# Substitutions in a minibinder against a WbuC family cupin

The target is a WbuC family cupin fold metalloprotein from Gammaproteobacteria.

Target sequence: MIWINHAAPGTYVRPHRHPHTFELLLPLRGRFVVLNFDDRGTVTHRAILGETCTVLEMAAGTWHAVLSLDTGGIIFEVKHGGYQPVAADDYAHWAPAEGEPGTTELMAWYAQAQVGDSTFAV

Starting binder sequence: EDKIKSYKIRVNFKDSENNKKYELIIYLIILKDKNGDITVLDLIKKVKPEDGDPDKLTFLFQIKIFQ

The predicted pose of the binder on its target:
């Protein structure tokens, strides 16, 4: 069964993890920055889906965030297991929650962040 | 214009509940219509080994559209 979900324009993706499943991402339209992080919020991997990367697989428990670079972007996602909402501890505490101040700034940072960068230096 | 794209995707993973290793194979066929809208025509999944417990292996397939 395939679920089709529409994200609102400029949707903030809070850094999060899925401790019990891998996640596979495939860009169907547009380009996306996908960042992986360590537990401290330092970028460990950066990919641009739809430009240099056709498919990305992330191991279970990988901290990650996604930024759509193009209007009308579409991602196909695969996980195993039934639906499980993200637990509170599986959202990155070093990143603002949805609706909190700083989300616009963090999304702008997603676009530019490189491996080794961190949002909370100082 | 109508464009059909097909993908064969292979994922090797370990089920965290039983530590068994599996291979997921996905065949995905999509169509882009004249308006640029994407329609999934077919999704076929195969899991190896097939002798695993099928009630313990479910998959979530999602298409997210970013405006």
């Amino acid at each position: 069964m395939i679920w089709i979900n529409h994200a609102a324009p400029g949707t903030y993706v809070r850094p999060h993890r899925h401790p019990h499943t891998f996640e596979l991402l495939l860009p169907l339209r547009g380009r996306f920055v996908v960042l992986n992080f360590d537990d401290r919020g330092t970028v460990t991997h950066r990919a641009i889906l739809g430009e240099t990367c056709t498919v990305l697989e992330m191991a279970a428990g990988t901290w990650h965030a996604v930024l759509s670079l193009d209007t009308g972007g579409i991602i196909f996602e695969v996980k195993h297991g039934g639906y499980q909402p993200v637990a509170a501890d599986d959202y990155a505490h070093w990143a603002p929650a949805e609706g909190e101040p700083g989300t616009t700034e963090l999304m702008a940072w997603y676009a530019q962040a490189q491996v080794g960068d961190s949002t909370f230096a100082v | 214009e109508d464009k059909i794209k097909s993908y064969k995707i292979r994922v090797n993973f370990k089920d965290s509940e039983n530590n068994k290793k599996y291979e997921l194979i996905i065949y995905l066929i999509i169509l882009k219509d004249k308006n640029g809208d994407i329609t999934v025509l077919d999704l076929i999944k195969k899991v190896k080994p097939e002798d695993g417990d099928p009630d313990k292996l479910t998959f979530l397939f999602q298409i997210k559209i970013f405006q």

No binding measurements enter this account, in which every structure and outcome is a prediction.

## 1. Lys64→Asp

The substitution Lys64→Asp, in the binder's fourth strand, is strongly disfavored by the calculation relative to the starting design, which remains the parent, the best design so far. Lys64 forms a salt bridge with target Glu77 while its backbone pairs with target Ile75. Aspartate would put a negative charge beside that glutamate, and repulsion may explain why no reliable binding mode is found.

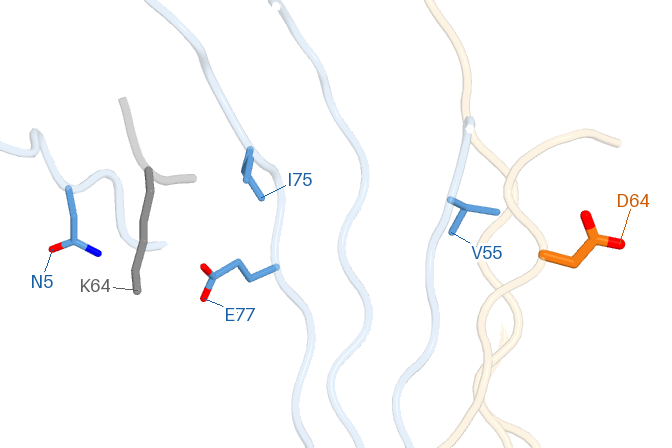
Lys64→Asp laid onto the parent's pose, with the old side chain gray, the new one orange, and target Asn5, Val55, Ile75 and Glu77 blue. These views use one predicted model apiece and draw its polar contacts as dashes; only those that persist from model to model count as bonds in the text.

## 2. Leu28→Ala

With Leu28→Ala in the second strand, the design is far inferior by the score. The parent's leucine rests against target Phe76, whereas the alanine variant cannot be placed with confidence. A methyl group is probably too short to reach the ring and would leave a gap in the hydrophobic packing.

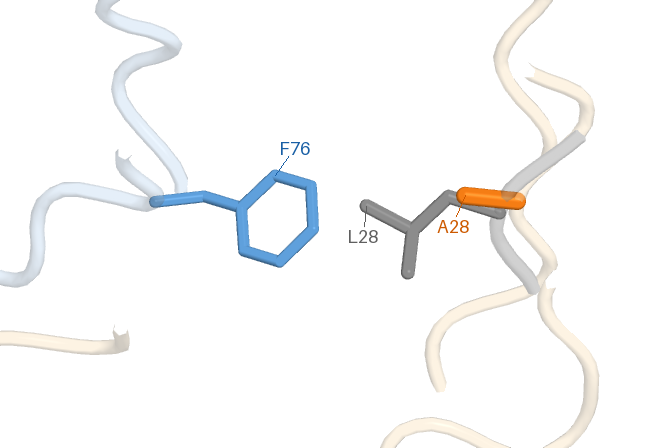
Binder Leu28→Ala beside target Phe76.

## 3. Leu24→Tyr and Ile65→Phe

Together, Leu24→Tyr in the second strand and Ile65→Phe in the fourth are heavily disfavored. Binder Leu24 only grazes target Phe22 and Val78, while Ile65 lies against target His6 and Ile74 and shares backbone hydrogen bonds with target Asn5 and Ala7. No dependable complex emerges with the two aromatic replacements. Either ring might crowd its surroundings, but their effects cannot be separated.

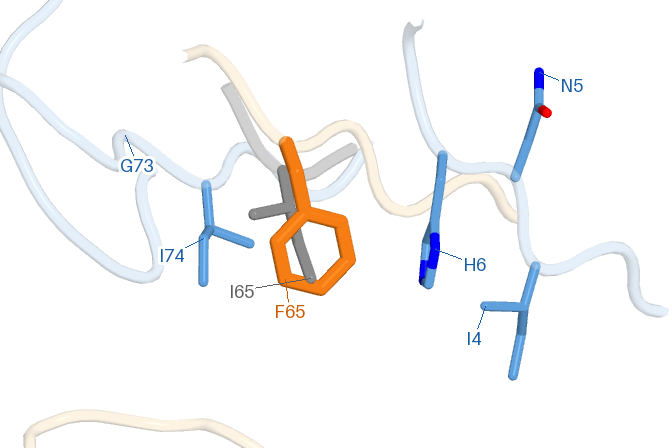
Ile65→Phe among target Ile4, Asn5, His6, Gly73 and Ile74.

## 4. Thr58→Met

Thr58→Met, in the loop before the fourth strand, gives a design much inferior to the parent. Threonine sits against target Gly81 and hydrogen-bonds to it through the backbone; with methionine, the binder's position becomes uncertain. The loop may need a short, branched, polar residue to hold its shape, although the contacts alone do not explain so large a loss.

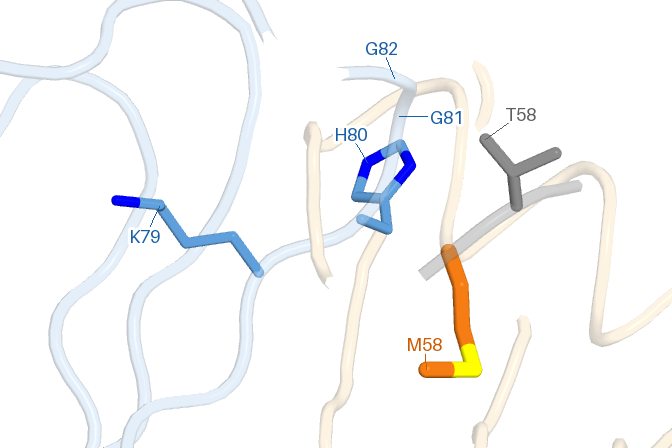
Thr58→Met overlaid on the parent's pose, near target Lys79, His80, Gly81 and Gly82.

## 5. Leu28→Ile

The binder substitution Leu28→Ile is sharply disfavored by the calculation. Leucine's contact with target Phe76 gives way to a complex too uncertain to interpret. Because the two side chains are alike in size and hydrophobicity, shape is the likely cause: isoleucine branches next to the backbone, whereas leucine carries its fork farther out, where it can meet the ring.

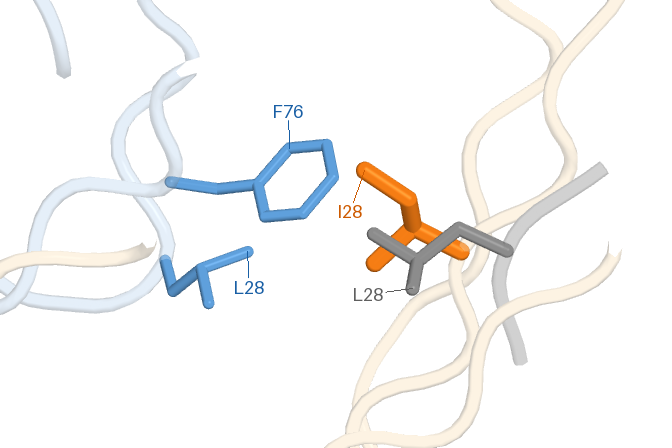
Binder Leu28→Ile laid onto the parent's pose, with target Leu28 and Phe76.

## 6. Leu28→Trp and Phe61→Tyr

Combining Leu28→Trp with Phe61→Tyr leaves the design far inferior by the score. Both original residues touch target Phe76, and Phe61, in the fourth strand, also meets target Ile2 and Val78. The variant has no well-defined placement. Tryptophan may overfill this nonpolar patch, or tyrosine may bury a hydroxyl without a partner, but neither change is isolated.

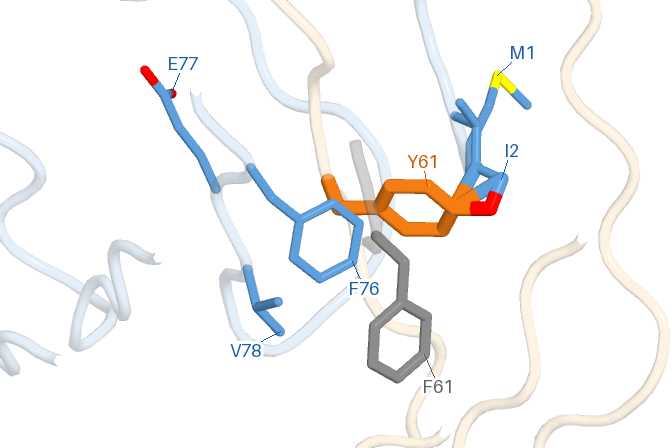
Phe61→Tyr with target Met1, Ile2, Phe76, Glu77 and Val78.

## 7. Val11→Tyr

Val11→Tyr, in the first strand, is strongly favored by the calculation, and this design becomes the parent. Valine contacts target Phe22 and Leu24. Tyrosine keeps both and extends to target Glu57, packing against it and forming a hydrogen bond. The gain plausibly comes from a ring that covers the hydrophobic surface while presenting a polar tip to the acid beside it.

Nearby contacts also adjust. Binder Ile26 reaches target Phe76, and target Leu28 gains packing from binder Leu28 and a hydrogen bond to its backbone from binder Lys32. Binder Tyr7, Ile9 and Asp15 lose their respective contacts with target Leu26, Leu24 and His80.

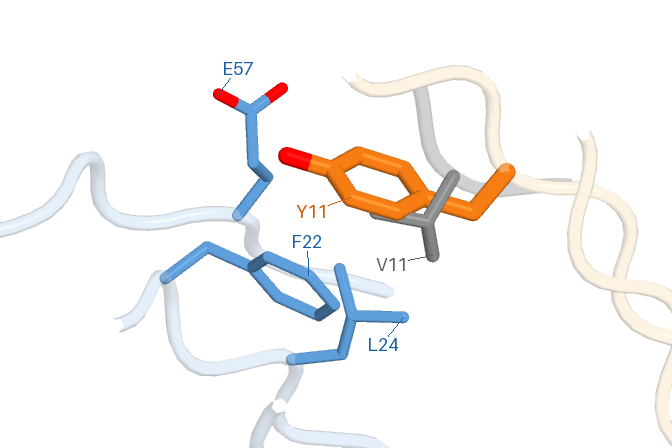
Val11→Tyr with target Phe22, Leu24 and Glu57.

## 8. Asn12→Leu

Asn12→Leu, at the next position in the first strand, is much inferior to the new parent by the score. Neither side chain touches the target consistently. Elsewhere, binder Ile63 gains target Phe76, but binder Ile26 and Lys56 lose packing against target Val78 and His80, respectively, and the hydrogen bond from binder Lys32 disappears. The effect seems indirect, and no contact at position 12 explains it.

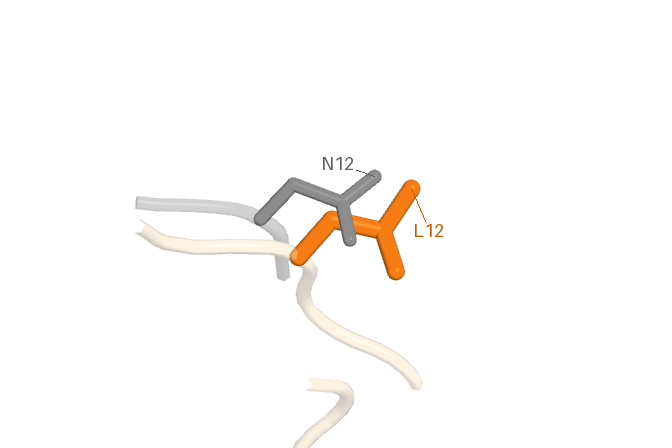
Asn12→Leu, with no target residue close enough to be drawn.

## 9. Thr58→Glu and Ile65→Leu

The pair Thr58→Glu and Ile65→Leu is strongly disfavored. In the parent, these positions hold opposite ends of the fourth strand, Thr58 against target Gly81 and Ile65 against target His6 and Ile74. The variant yields no trustworthy arrangement of the chains. Both substitutions remove a β-branched residue, a type that favors extended backbones, so either could disturb the strand pairing.

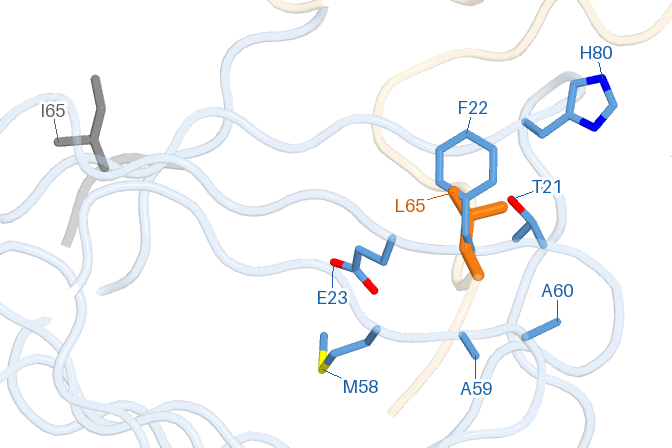
Ile65→Leu superimposed on the parent's pose, with target residues including Phe22, Glu23, Met58 and His80.

## 10. Tyr11→Asp

For Tyr11→Asp, the result is far inferior by the score. Tyrosine spans target Phe22, Leu24 and Glu57, whereas the aspartate design has no credible docked position. Aspartate probably fails to cover the two hydrophobic residues, and its charge may also repel the glutamate. Tyr11 is retained.

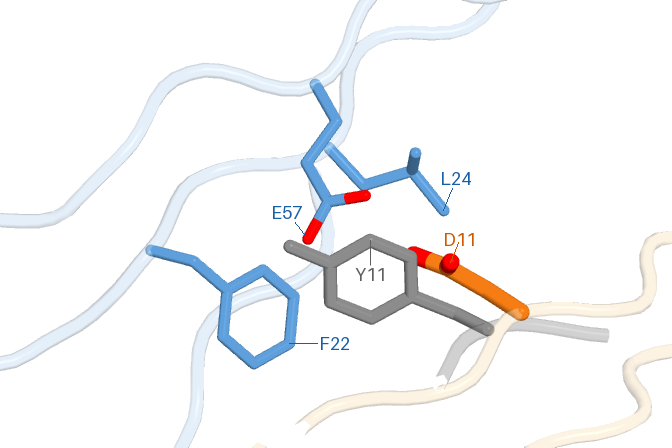
Tyr11→Asp near target Phe22, Leu24 and Glu57.

## 11. Lys56→Gln and Lys64→Glu

Introduced together, Lys56→Gln and Lys64→Glu are heavily disfavored by the calculation. The parent's loop residue Lys56 lies against target His80 and bonds to it through the backbone, and Lys64 pairs with the charge of target Glu77. The new contacts cannot be assigned reliably. As with aspartate at position 64, repulsion from that glutamate is a reasonable inference, though Gln56 may contribute.

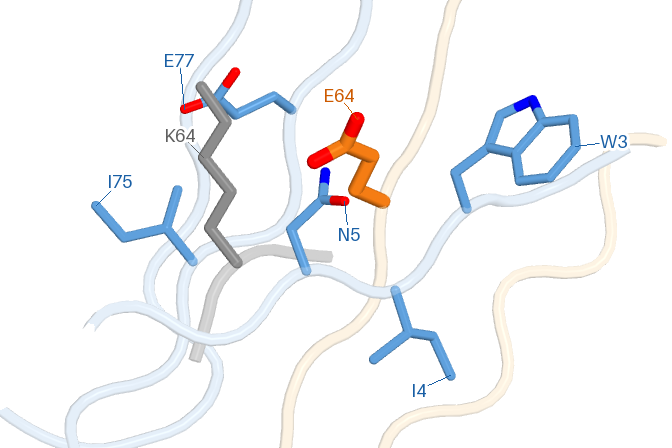
Lys64→Glu laid onto the parent's pose, with target Trp3, Ile4, Asn5, Ile75 and Glu77.

## 12. Leu60→Phe

Leu60→Phe, in the fourth strand, is about level with the parent by the score and is not carried forward. Phenylalanine preserves leucine's contact with target Tyr83 and its backbone bonds to target Lys79 and Gly81, and also reaches target Trp3 and Gly82. Binder Gln62 shifts a hydrogen bond from target Lys79 to Glu77, while binder Lys64 loses its packing against that glutamate. There appears to be room for a ring here, but no net advantage.

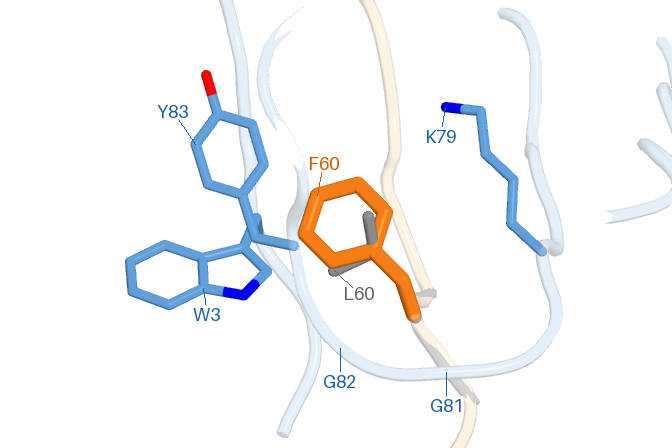
Leu60→Phe among target Trp3, Lys79, Gly81, Gly82 and Tyr83.

## 13. Lys32→Ile and Lys64→Ile

A design bearing Lys32→Ile and Lys64→Ile is superior by the score and becomes the parent, keeping Tyr11. In the second strand, Ile32 gives up lysine's hydrogen bond to the backbone of target Leu28 and only brushes target Leu28, Arg29 and Ile74. Ile64 keeps its backbone pairing with target Ile75 but loses the salt bridge to target Glu77, which is evidently dispensable in this setting. Binder Ile30, Leu60 and Gln62 gain contacts with target Leu28, Lys79 and Asn5, respectively.

Isoleucine may steady both strands, and removing Lys32 may ease repulsion from target Arg29, which lies close to it in the starting design. Neither substitution can be credited alone.

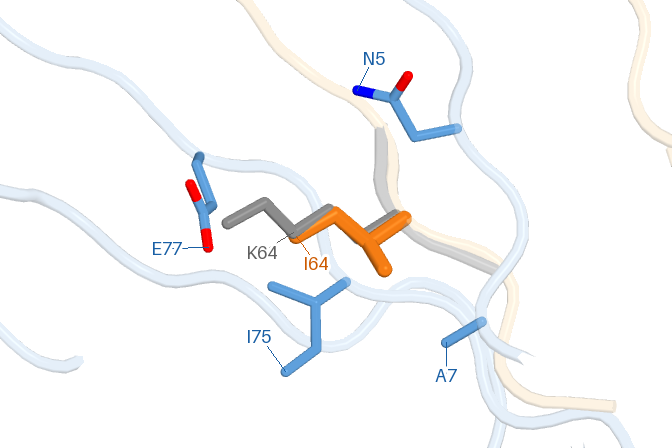
Lys64→Ile with target Asn5, Ala7, Ile75 and Glu77.

## 14. Tyr11→Leu and Thr58→Glu

Tyr11→Leu with Thr58→Glu is sharply disfavored by the calculation. The binder shifts on the target, and Leu11 meets target Phe76 instead of Phe22, Leu24 and Glu57. Binder Ile9 loses target Leu26, and binder Phe13 loses target Phe22 and His80. Glu58 retains the backbone bond to target Gly81 but not the packing. Losing the tyrosine may displace the first strand, although the glutamate could share responsibility.

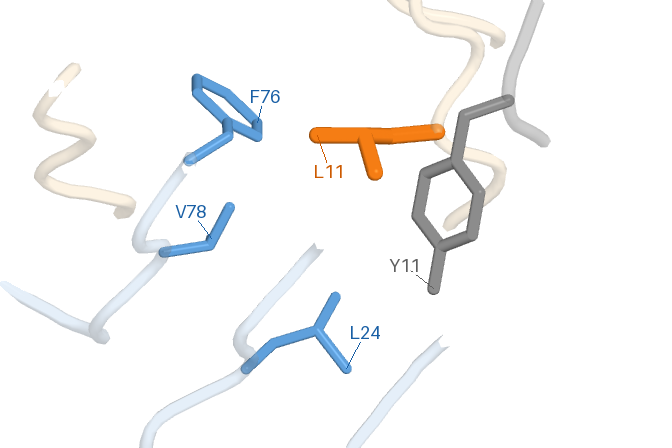
Tyr11→Leu with the parent binder laid onto the new pose, near target Leu24, Phe76 and Val78.

## 15. Asn12→Leu and Thr58→Glu

When Asn12→Leu accompanies Thr58→Glu, the design is far inferior to the parent. Position 12 still makes no lasting target contact, and Glu58 preserves threonine's interactions with target Gly81. Packing between binder Leu28 and target Leu28 is lost, which hardly explains the size of the drop. Since Asn12→Leu is strongly disfavored alone in an earlier parent, the glutamate need not be the cause.

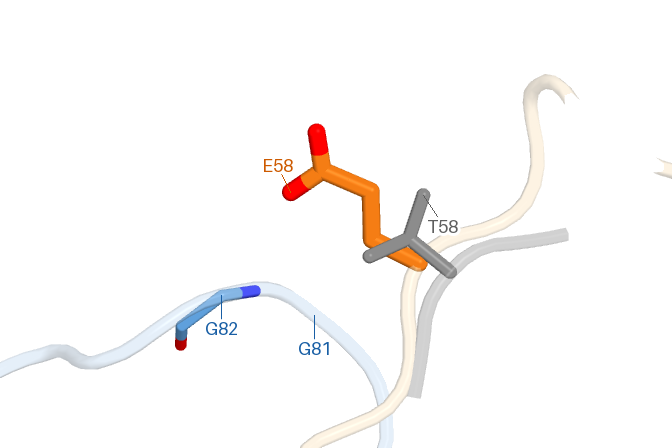
Thr58→Glu beside target Gly81 and Gly82.

## 16. Ser16→Leu and Gln62→Arg

Ser16→Leu in a loop and Gln62→Arg in the fourth strand are together neither favored nor disfavored, and the parent stands. Leu16 reaches target His20, where serine has no steady partner. Arg62 exchanges glutamine's side-chain hydrogen bonds to target Asn5 and Glu77 for packing against the former and a salt bridge with the latter. It also approaches target Lys79, whose like charge may offset the gains.

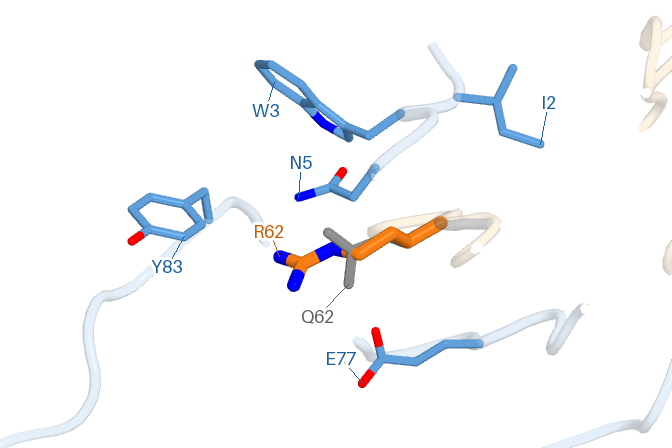
Gln62→Arg with target Ile2, Trp3, Asn5, Glu77 and Tyr83.

## 17. Ile26→Gln and Phe61→Ile

The combination of Ile26→Gln and Phe61→Ile is heavily disfavored. From the second and fourth strands, both parent residues cover target Phe76 and Val78, and Phe61 also touches target Ile2. No convincing complex is predicted for the variant. A polar amide and a smaller aliphatic group could each weaken this hydrophobic cluster, in unknown proportions.

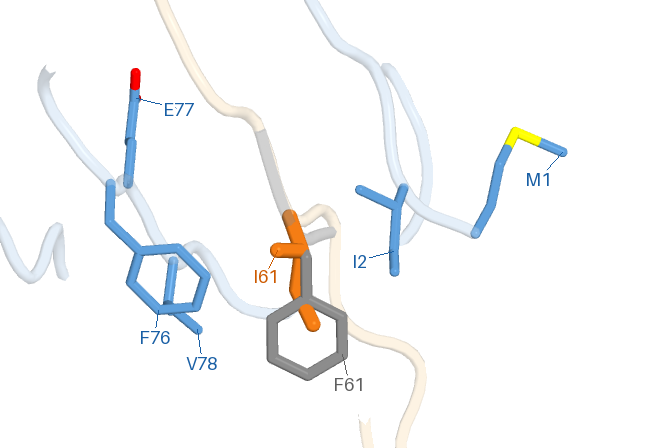
Phe61→Ile near target Met1, Ile2, Phe76, Glu77 and Val78.

## 18. Leu28→Phe

Binder Leu28→Phe is inferior by the score and is not kept. Like leucine, the ring contacts target Leu28 and Phe76, but neighboring binder Ile26 loses target Phe76. A new contact between binder Leu60 and target Trp3 does not compensate. The penalty is milder than for earlier replacements at this position, made in a different parent, and suggests that the ring fits at its neighbor's expense.

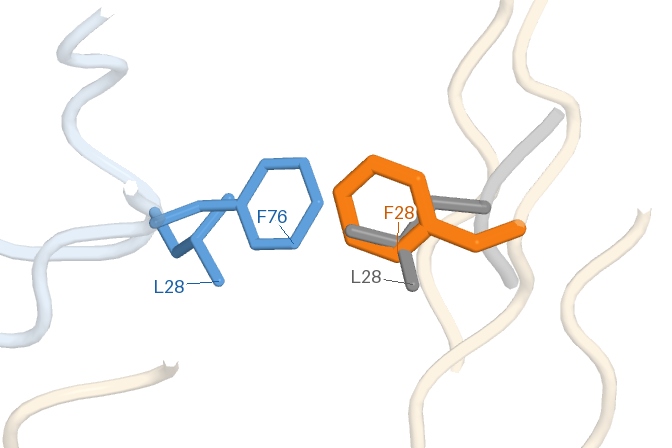
Binder Leu28→Phe with target Leu28 and Phe76.

## The resulting design and the target's preferences

Design 13 is the best overall. It carries Val11→Tyr, Lys32→Ile and Lys64→Ile, is far superior to the starting design by the score, and has a confidently predicted interface.

Final binder sequence: EDKIKSYKIRYNFKDSENNKKYELIIYLIILIDKNGDITVLDLIKKVKPEDGDPDKLTFLFQIIIFQ

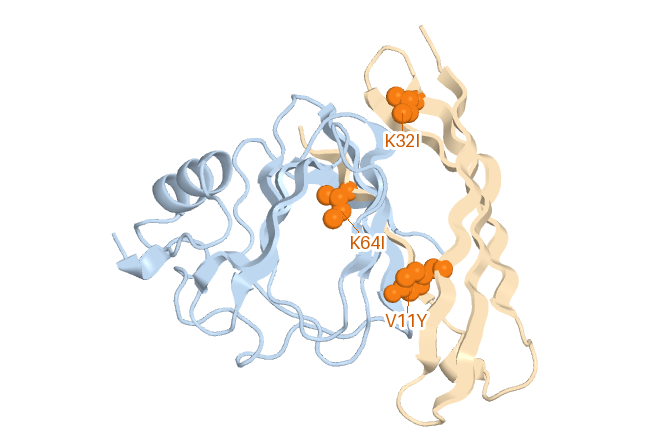
The whole final complex, with the target pale blue, the binder pale orange, and side chains that differ from the start as orange spheres.

The predictions favor a binder whose fourth strand pairs through its backbone with two target segments, Trp3 to Ala7 and Gly72 to Gly81, with binder Phe61, Ile63, Ile65 and Phe66 supplying hydrophobic packing. Around target Phe76, they favor a closely fitted nonpolar cluster of binder Ile9, Ile26, Leu28 and Phe61, with leucine preferred at 28 over smaller, larger or differently branched residues. The clearest single gain is tyrosine at binder position 11, spanning target Phe22, Leu24 and Glu57; its packing persists in the final model, although its hydrogen bond does not.

Elsewhere on the binder, isoleucines at 32 and 64 are favored as a pair, while added bulk at 60, or at 16 and 62 together, is merely tolerated. The predictions support keeping Thr58 and Asn12, even though the latter has no steady target contact. They argue against loosening or crowding the hydrophobic cluster, and against acidic side chains at binder positions 11 and 64, which face target Glu57 and Glu77.